The target is TsaE, a tRNA threonylcarbamoyladenosine biosynthesis protein from Bacteroidota: MQIQEFHCPSLSELSETARQVLAYGKERTVWLFEGEMGAGKTTFIKALCGVLGVSQTVQSPTFALVNEYATQAGETVYHFDFYRIKSEIEALDLGVEEYFDSGAYCFVEWPSLIPNLWPPDALLVSIIPNPDDSRTIRVQS

The starting nanobody, numbered sequentially rather than by an antibody scheme: EVQLVESGGGLVQAGESLRLSCAASGSTSRIGSSGWYRQPPGKQREGVAAISRSGRILYAESVKGRFAISKANAKNTVYLQMNSLRPEDTAVYYCKVVINYVEYWGQGTQVTVSS

In silico complex, binder last:
């Protein structure tokens, strides 16, 4: 297990932090985002999508559990949010296995609600608020 | 184009068994992931069981050990074997399958378990 931390002092440095984290983690396509409500998971995912060339509006899925975005290069990025999931049965039946095997980036919010479905090589990304309102981004491979 | 036909429901006594089938027609593509859901009278629909393309299976706690989900890929069919049925298993049962990232729902089949 390898751990790397990145410091994001403010929102103005978010895109640069996302670029660094993406360069570090690019060999993994399934990224599991942990952090309390309001920690900045969706905001960071939006920044990652921006670095990847997504021009669409990026926001957490509400009722569909997954949003699909296209990069300027024509590649697909999937964005999951399991906050409102009723059971892992719904995630398995959604076909998360096929999404995870697709080769597309899969950015997953609230992965602890589907603990039995993660691929073993998924990247764990923790968004940690600091007292001065900066963020520590912890990446575990 | 794609249609799901559920069958195998009916009225049974507590302790008996039923086997539900869900056959997909109108598609040349194989079912990927699939599952069974149920809606008890006056309640919201709830997940019962799911099986992934690779054969990974999950069950609701209320049915573990009594129900078994399976599939026959050659028939594009998903099954739910329901053993040791209880009155609280009474519901309309729905299958849901995914083919090429598109979800399809069956029309539902009634299961009624009398005491």
């Amino acid at each position: 297990m390898q751990i790397q931390e990145f410091h994001c002092p403010s929102l103005s440095e978010l895109s640069e932090t996302a670029r660094q984290v993406l360069a570090y983690g690019k060999e993994r396509t399934v990224w599991l985002f942990e952090g309390e409500m309001g920690a900045g998971k969706t905001t960071f995912i939006k920044a990652l999508c921006g670095v990847l060339g997504v021009s669409q509006t990026v926001q957490s899925p509400t009722f569909a559990l997954v949003n699909e975005y296209a990069t300027q290069a024509g590649e697909t990025v999937y964005h999951f949010d399991f906050y409102r999931i009723k059971s892992e049965i719904e995630a398995l039946d959604l076909g998360v296995e096929e999404y995870f095997d697709s080769g597309a980036y899969c950015f997953v919010e609230w992965p602890s609600l589907i603990p039995n479905l993660w691929p073993p090589d998924a990247l764990l990304v923790s968004i940690i608020p600091n007292p001065d309102d900066s963020r520590t981004i912890r990446v575990q491979s | 184009e794609v249609q799901l036909v559920e069958s195998g429901g009916g009225l049974v006594q507590a302790g008996e068994s039923l086997r539900l089938s869900c056959a997909a027609s109108g598609s040349t593509s194989r079912i990927g992931s699939s599952g069974w859901y149920r809606q008890p009278p006056g309640k919201q629909r709830e997940g019962v069981a799911a099986i992934s393309r690779s054969g990974r299976i999950l069950y609701a706690e209320s049915v573990k050990g009594r129900f078994a989900i399976s599939k026959a890929n050659a028939k594009n069919t998903v099954y739910l074997q329901m053993n040791s049925l209880r009155p609280e298993d009474t519901a309309v049962y729905y299958c849901k399958v995914v083919i090429n990232y598109v979800e399809y729902w069956g029309q539902g089949t009634q299961v009624t378990v009398s005491s």

The site is a largely helical, acidic stretch of the target, roughly E88 to S102, with I89, L92, L94 and Y99 providing hydrophobic surface and a loop at N116 and L117 alongside. Every structure and binding change here is computed, and none is measured. Mutations are always in the nanobody, and the residues they contact are the target's.

Round one combines G35→T, R53→F and R56→K. The backbone of G35 hydrogen-bonds to target D93, R53 forms a salt bridge with E98, and R56 hydrogen-bonds to the N116 backbone. The predicted effect on binding is strongly negative. No reliable pose emerges, so crowding near D93 and the lost charge pair are only suspects.

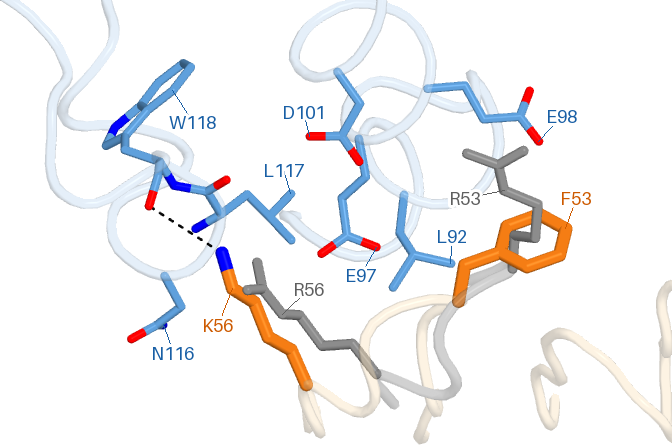
R56→K and R53→F near target E97, E98 and N116, with old side chains gray, new ones orange and target residues blue. These views use one predicted model apiece and draw its polar contacts as dashes; the text goes by what most predictions agree on, which may be fewer bonds.

Round two tries S33→M, G35→S and A50→G. S33 hydrogen-bonds to the backbone of target D93 and G95, G35 bonds to D93, and A50 rests against I89, L92 and D93. Predicted affinity declines from the starting design. M33 reaches L92, but S35 and G50 only graze the target and the neighboring S34 loses its bond to D93, suggesting a loosened fit around that aspartate.

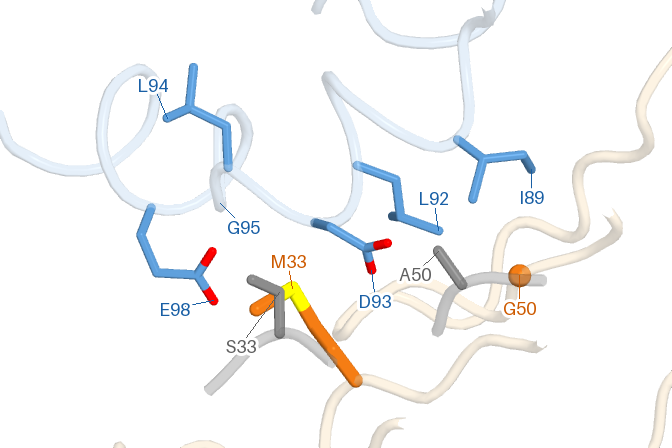
S33→M and A50→G beside target I89, L92 and D93.

Next come G32→H, S33→K and S34→Q in CDR1. G32 brushes target E98, S33 holds the backbone of D93 and G95, and S34 bonds to D93 through its own backbone. From what the model says, the set likely has little effect on binding. K33 lies against L92 and pairs with E98, while H32 and Q34 make no lasting contact. New salt bridges may offset the bonds lost around D93.

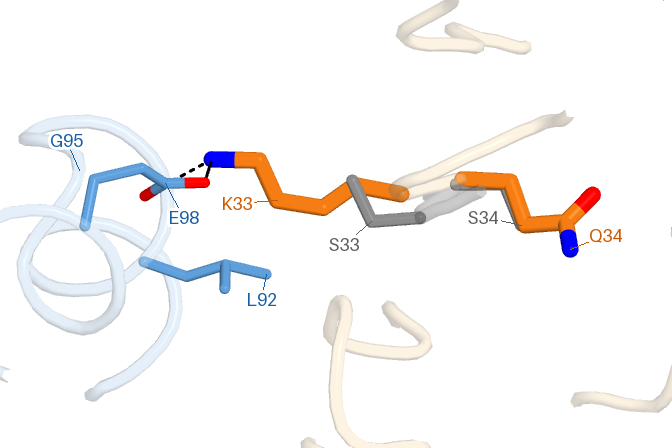
S33→K and S34→Q with target L92, G95 and E98.

Round four pairs G32→S, at the fringe of target E98, with Y101→S, replacing a CDR3 ring that lies on E98 and Y99. It would seem from the prediction that this leaves affinity lower. S32 changes little, but S101 loses touch with the target, and that missing ring is the likeliest cause.

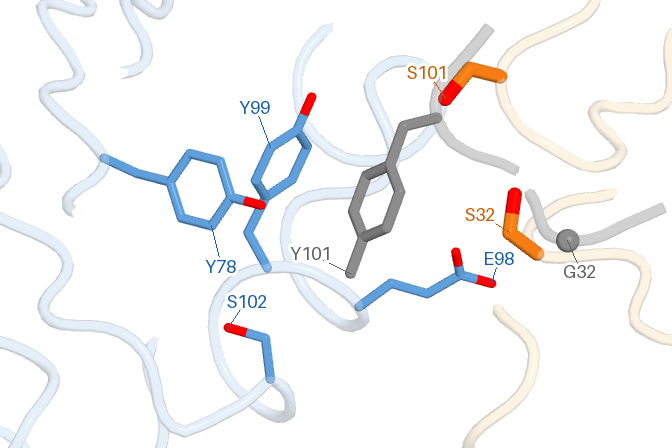
Y101→S and G32→S near target Y78, E98 and Y99.

In round five, T28→I changes a residue with no steady contact and E103→Q one that skims target L94. Per the model, the pair probably lowers affinity sharply. Q103 gains a hydrogen bond to the D93 backbone, while S33 loses its hold on D93 and G95. A shifted CDR1 may contribute, though the contacts hardly account for so large a drop.

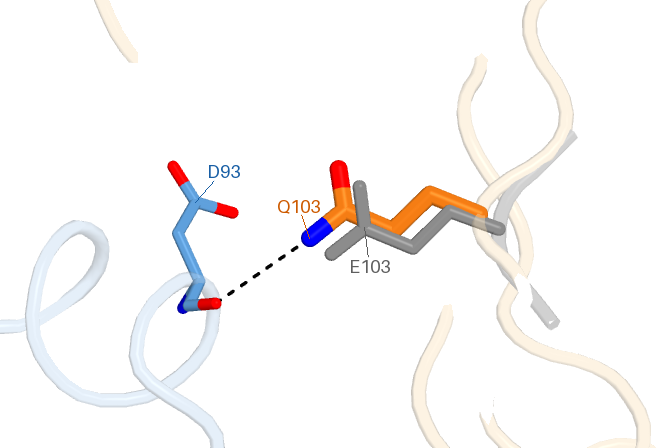
E103→Q beside target D93.

Round six removes two hydroxyls with S33→A and Y101→F. The serine bonds to the backbone of target D93 and G95, and the tyrosine covers E98 and Y99. This variant's affinity is estimated to be higher than the starting design's, making it the best design so far. A33 still sits against D93, and F101 keeps both of the tyrosine's partners. Similar packing with fewer polar groups to strip of water could explain the gain, though neither mutation is tested alone.

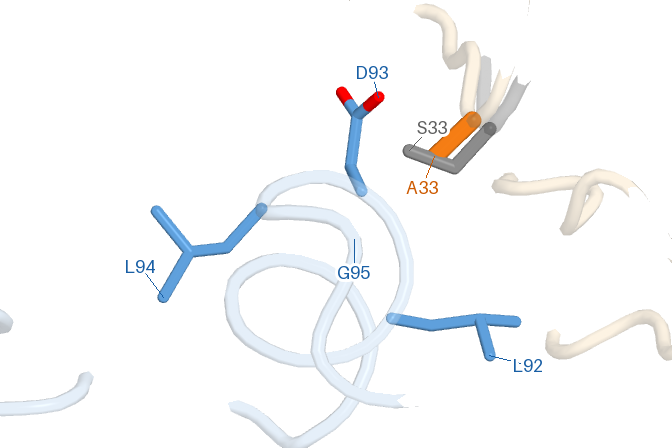
S33→A against target L92, D93, L94 and G95.

With A33 and F101 carried forward, round seven adds G55→D, at a CDR2 position without stable contacts, and E103→F, at the edge of target L94. The computed effect on binding is heavily negative. F103 does settle on L94, and D55 finds no partner. The contacts leave this unexplained, although an aspartate could strain the loop or be repelled by the acidic site.

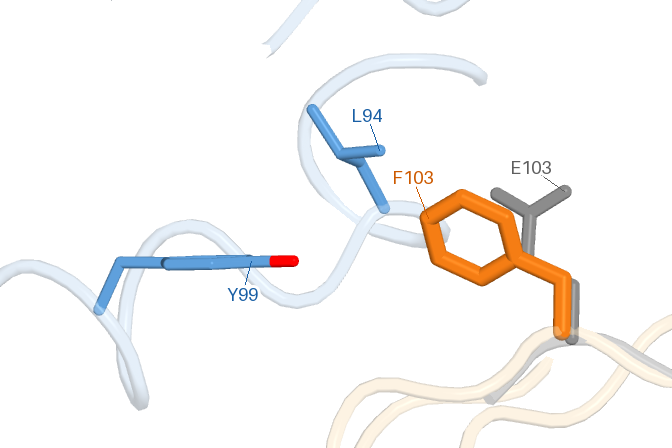
E103→F near target L94 and Y99.

Round eight makes G35→R, I51→L and R53→W, where G35 bonds to target D93, I51 grazes L92 and R53 pairs with E98. Predicted affinity falls far below the best design so far, and the model cannot place the nanobody with confidence. Arginine suits an acidic surface in principle, but probably has no room where the binder's backbone itself meets D93.

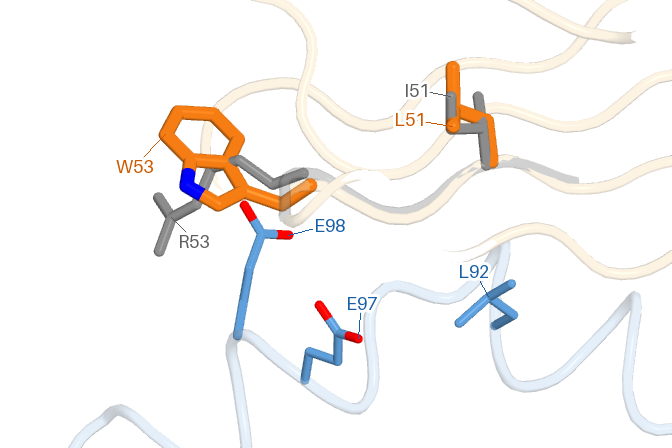
R53→W and I51→L near target L92, E97 and E98.

Round nine brings G32→P, I57→F and F101→W. G32 and I57 lightly touch target E98 and L92, respectively, and F101 lies across E98 and Y99. The model suggests this greatly diminishes binding. P32 now presses on E98, F57 remains peripheral, and W101 trades E98 for Y78 while keeping Y99. The larger ring may sit less well, or proline may distort CDR1.

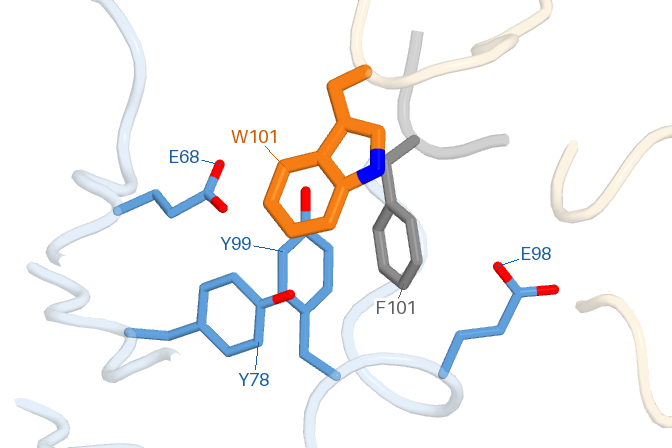
F101→W among target Y78, E98 and Y99.

Round ten tries R56→K, I57→A and F101→Y. R56 bonds to the target N116 backbone and leans on L117, I57 skims L92, and F101 covers E98 and Y99. Modelled affinity appears to end up lower. K56 preserves the arginine's contacts, but Y101 holds only Y99 and the binder's L58 slips off I89. That fits a preference for phenylalanine at 101 without isolating it.

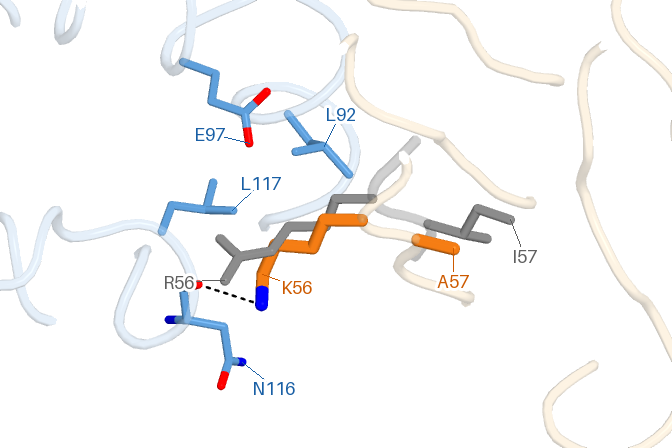
R56→K and I57→A near target L92, N116 and L117.

In round eleven, A50→K replaces the methyl tucked against target I89, L92 and D93, and R56→S shortens the side chain reaching N116 and L117. Per the model, affinity probably drops steeply, and no dependable complex forms. Lysine is likely too long for the space at 50, and serine too short to reach the loop.

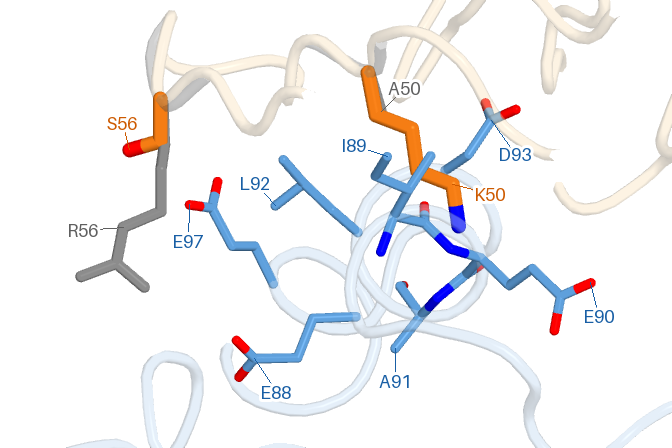
A50→K and R56→S with target I89, L92, D93 and E97.

Round twelve combines R53→K, K96→Q and F101→Y. R53 and K96 form salt bridges with target E98 and D93, respectively, and F101 rests on E98 and Y99. Estimated affinity is far below that of the best design so far, with no trustworthy pose. Since Y101 is compatible with a docked complex elsewhere and K53 keeps its charge, I suspect chiefly the loss of the K96 charge beside D93.

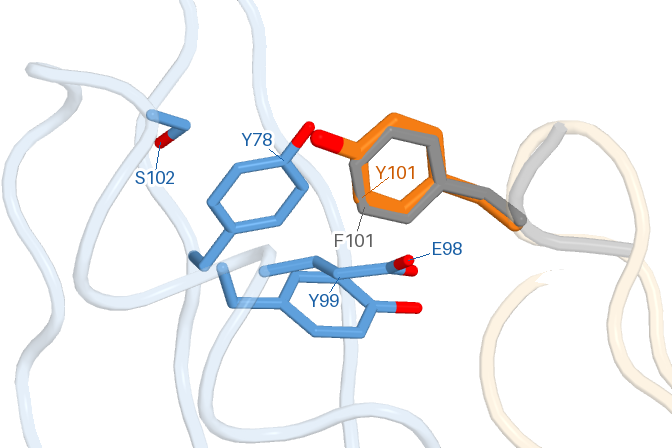
F101→Y near target Y78, E98 and Y99.

Round thirteen makes R53→S, V98→A and E103→Q. R53 pairs with target E98, the binder's V98 brushes D93, L94 and E98, and E103 grazes L94. The predicted effect on binding is positive, and this becomes the best design so far. S53 hydrogen-bonds to E98, so a salt bridge there is evidently dispensable. Q103 lies against L94 and bonds to its backbone, and A98 stays marginal. The binder's Y37 gains contact with E90 as the S34 and G35 bonds to D93 disappear. Removing a negative charge near an acidic site may help, but E103→Q also features in round five's decline, so its company seems to matter.

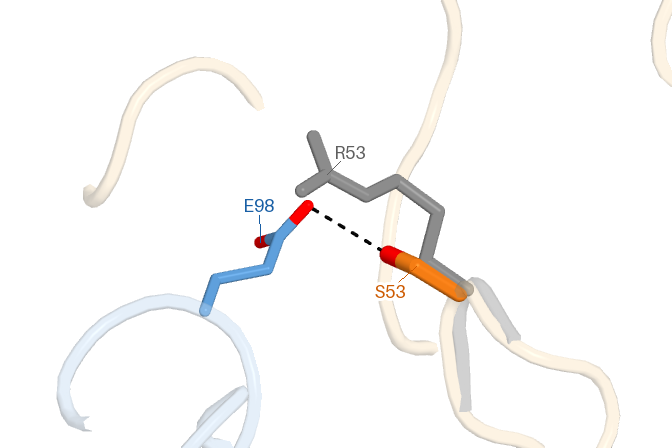
R53→S beside target E98.

Building on those three mutations, round fourteen adds A33→Y, S34→Y and L58→T. A33 sits against target D93, S34 just reaches it, and L58 covers E88, I89 and L92. Predicted affinity suffers a large decline, and the pose becomes uncertain. Two rings may crowd the approach to D93, while threonine offers less hydrophobic surface than leucine.

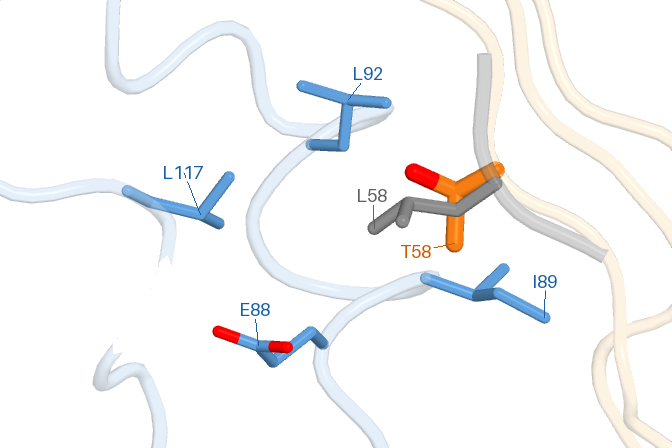
L58→T near target E88, I89 and L92.

Round fifteen pairs A50→I, in the close contact with target I89, L92 and D93, with F101→N, at the ring on E98 and Y99. By the model's account, binding is likely much weaker, and no convincing arrangement is found. Isoleucine may overfill a space that fits alanine, and asparagine cannot supply the ring's flat surface.

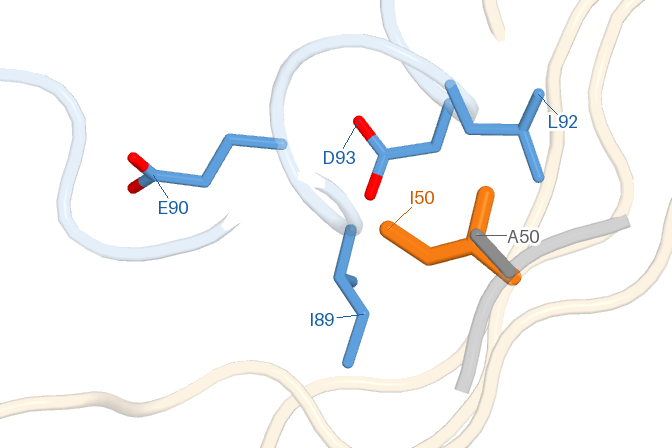
A50→I against target I89, L92 and D93.

Round sixteen changes S29→G and V102→Q, neither position being in steady contact with the target. Computed affinity seems to stay about where it was, so neither mutation is kept. The new residues also stay clear of the interface, and although S53 loses its hydrogen bond to E98, this has little apparent cost.

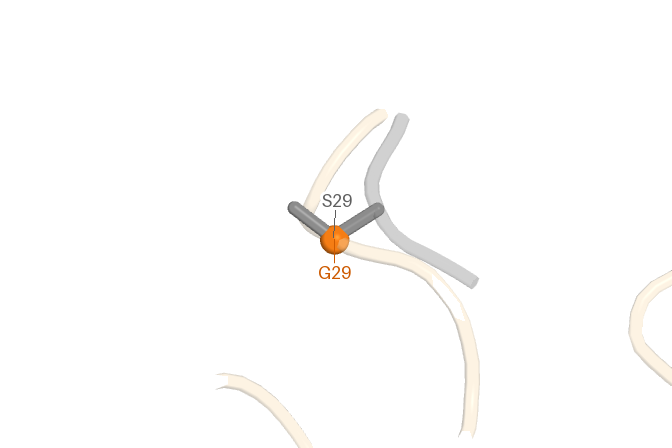
S29→G, with no target residue close enough to be drawn.

In round seventeen, R56→Y replaces the hydrogen-bond donor to the target N116 backbone, and L58→F the leucine on E88, I89 and L92. The model indicates that this probably lowers affinity a great deal, and it settles on no firm pose. Rigid rings may be unable to follow the surface as these more flexible side chains do.

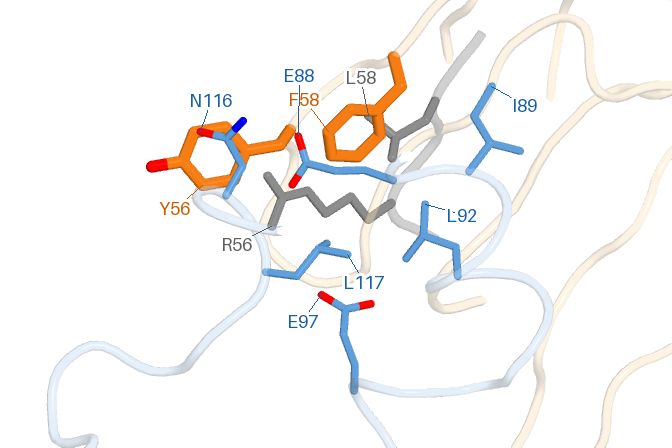
L58→F and R56→Y near target I89, L92, N116 and L117.

Round eighteen tries S53→R, I57→R and Q103→Y. S53 bonds to target E98, I57 skims L92, and Q103 holds L94. The variant's affinity is estimated to be much lower than that of the best design so far. Yet R53 restores the E98 salt bridge, R57 stays peripheral, and Y103 keeps the L94 contacts while adding a hydrogen bond to Y99. The framework does lose its contacts from Y37 to E90 and from Q44 to K86, so the nanobody may sit differently, but that only partly explains the fall.

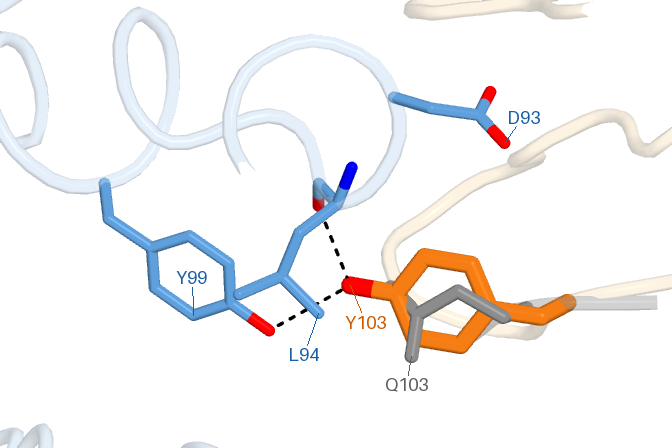
Q103→Y near target D93, L94 and Y99.

The overall best is the round thirteen design, carrying S33→A, R53→S, V98→A, Y101→F and E103→Q, with a confidently modelled interface and predicted binding far better than the start: EVQLVESGGGLVQAGESLRLSCAASGSTSRIGASGWYRQPPGKQREGVAAISSSGRILYAESVKGRFAISKANAKNTVYLQMNSLRPEDTAVYYCKVAINFVQYWGQGTQVTVSS

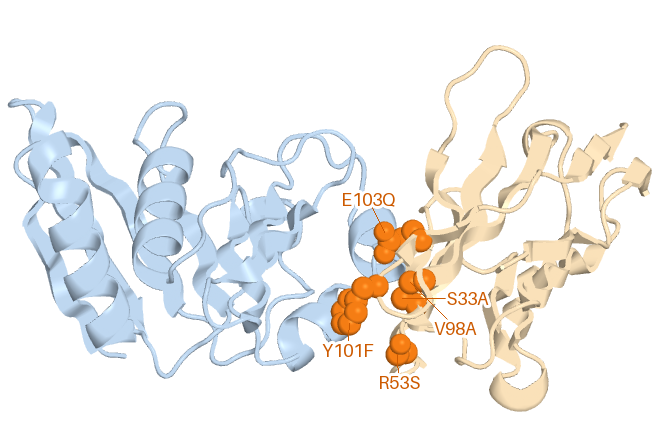
The final complex, with the target pale blue, the nanobody pale orange and side chains that differ from the start as orange spheres.

The predictions favor a binder that surrounds target D93, with a positive charge from K96, a hydrogen bond from Y37 and small residues at 33, 35 and 50. Alanine at 50 and leucine at 58 cover target I89 and L92, and phenylalanine at 101 lies across E98 and Y99. Serines at 52, 53 and 54 supply hydrogen bonds to E97 and E98, R56 reaches the N116 backbone, and a neutral glutamine at 103 meets L94 when accompanied by S53 and A98. Since the mutations all come in groups, these individual preferences remain inferences. The predictions argue against adding a side chain at 35, resizing 50 or 58, shortening 56, neutralizing 96, and removing or enlarging the ring at 101. Acidic as this target is, it appears to reward a close fit more than extra positive charge.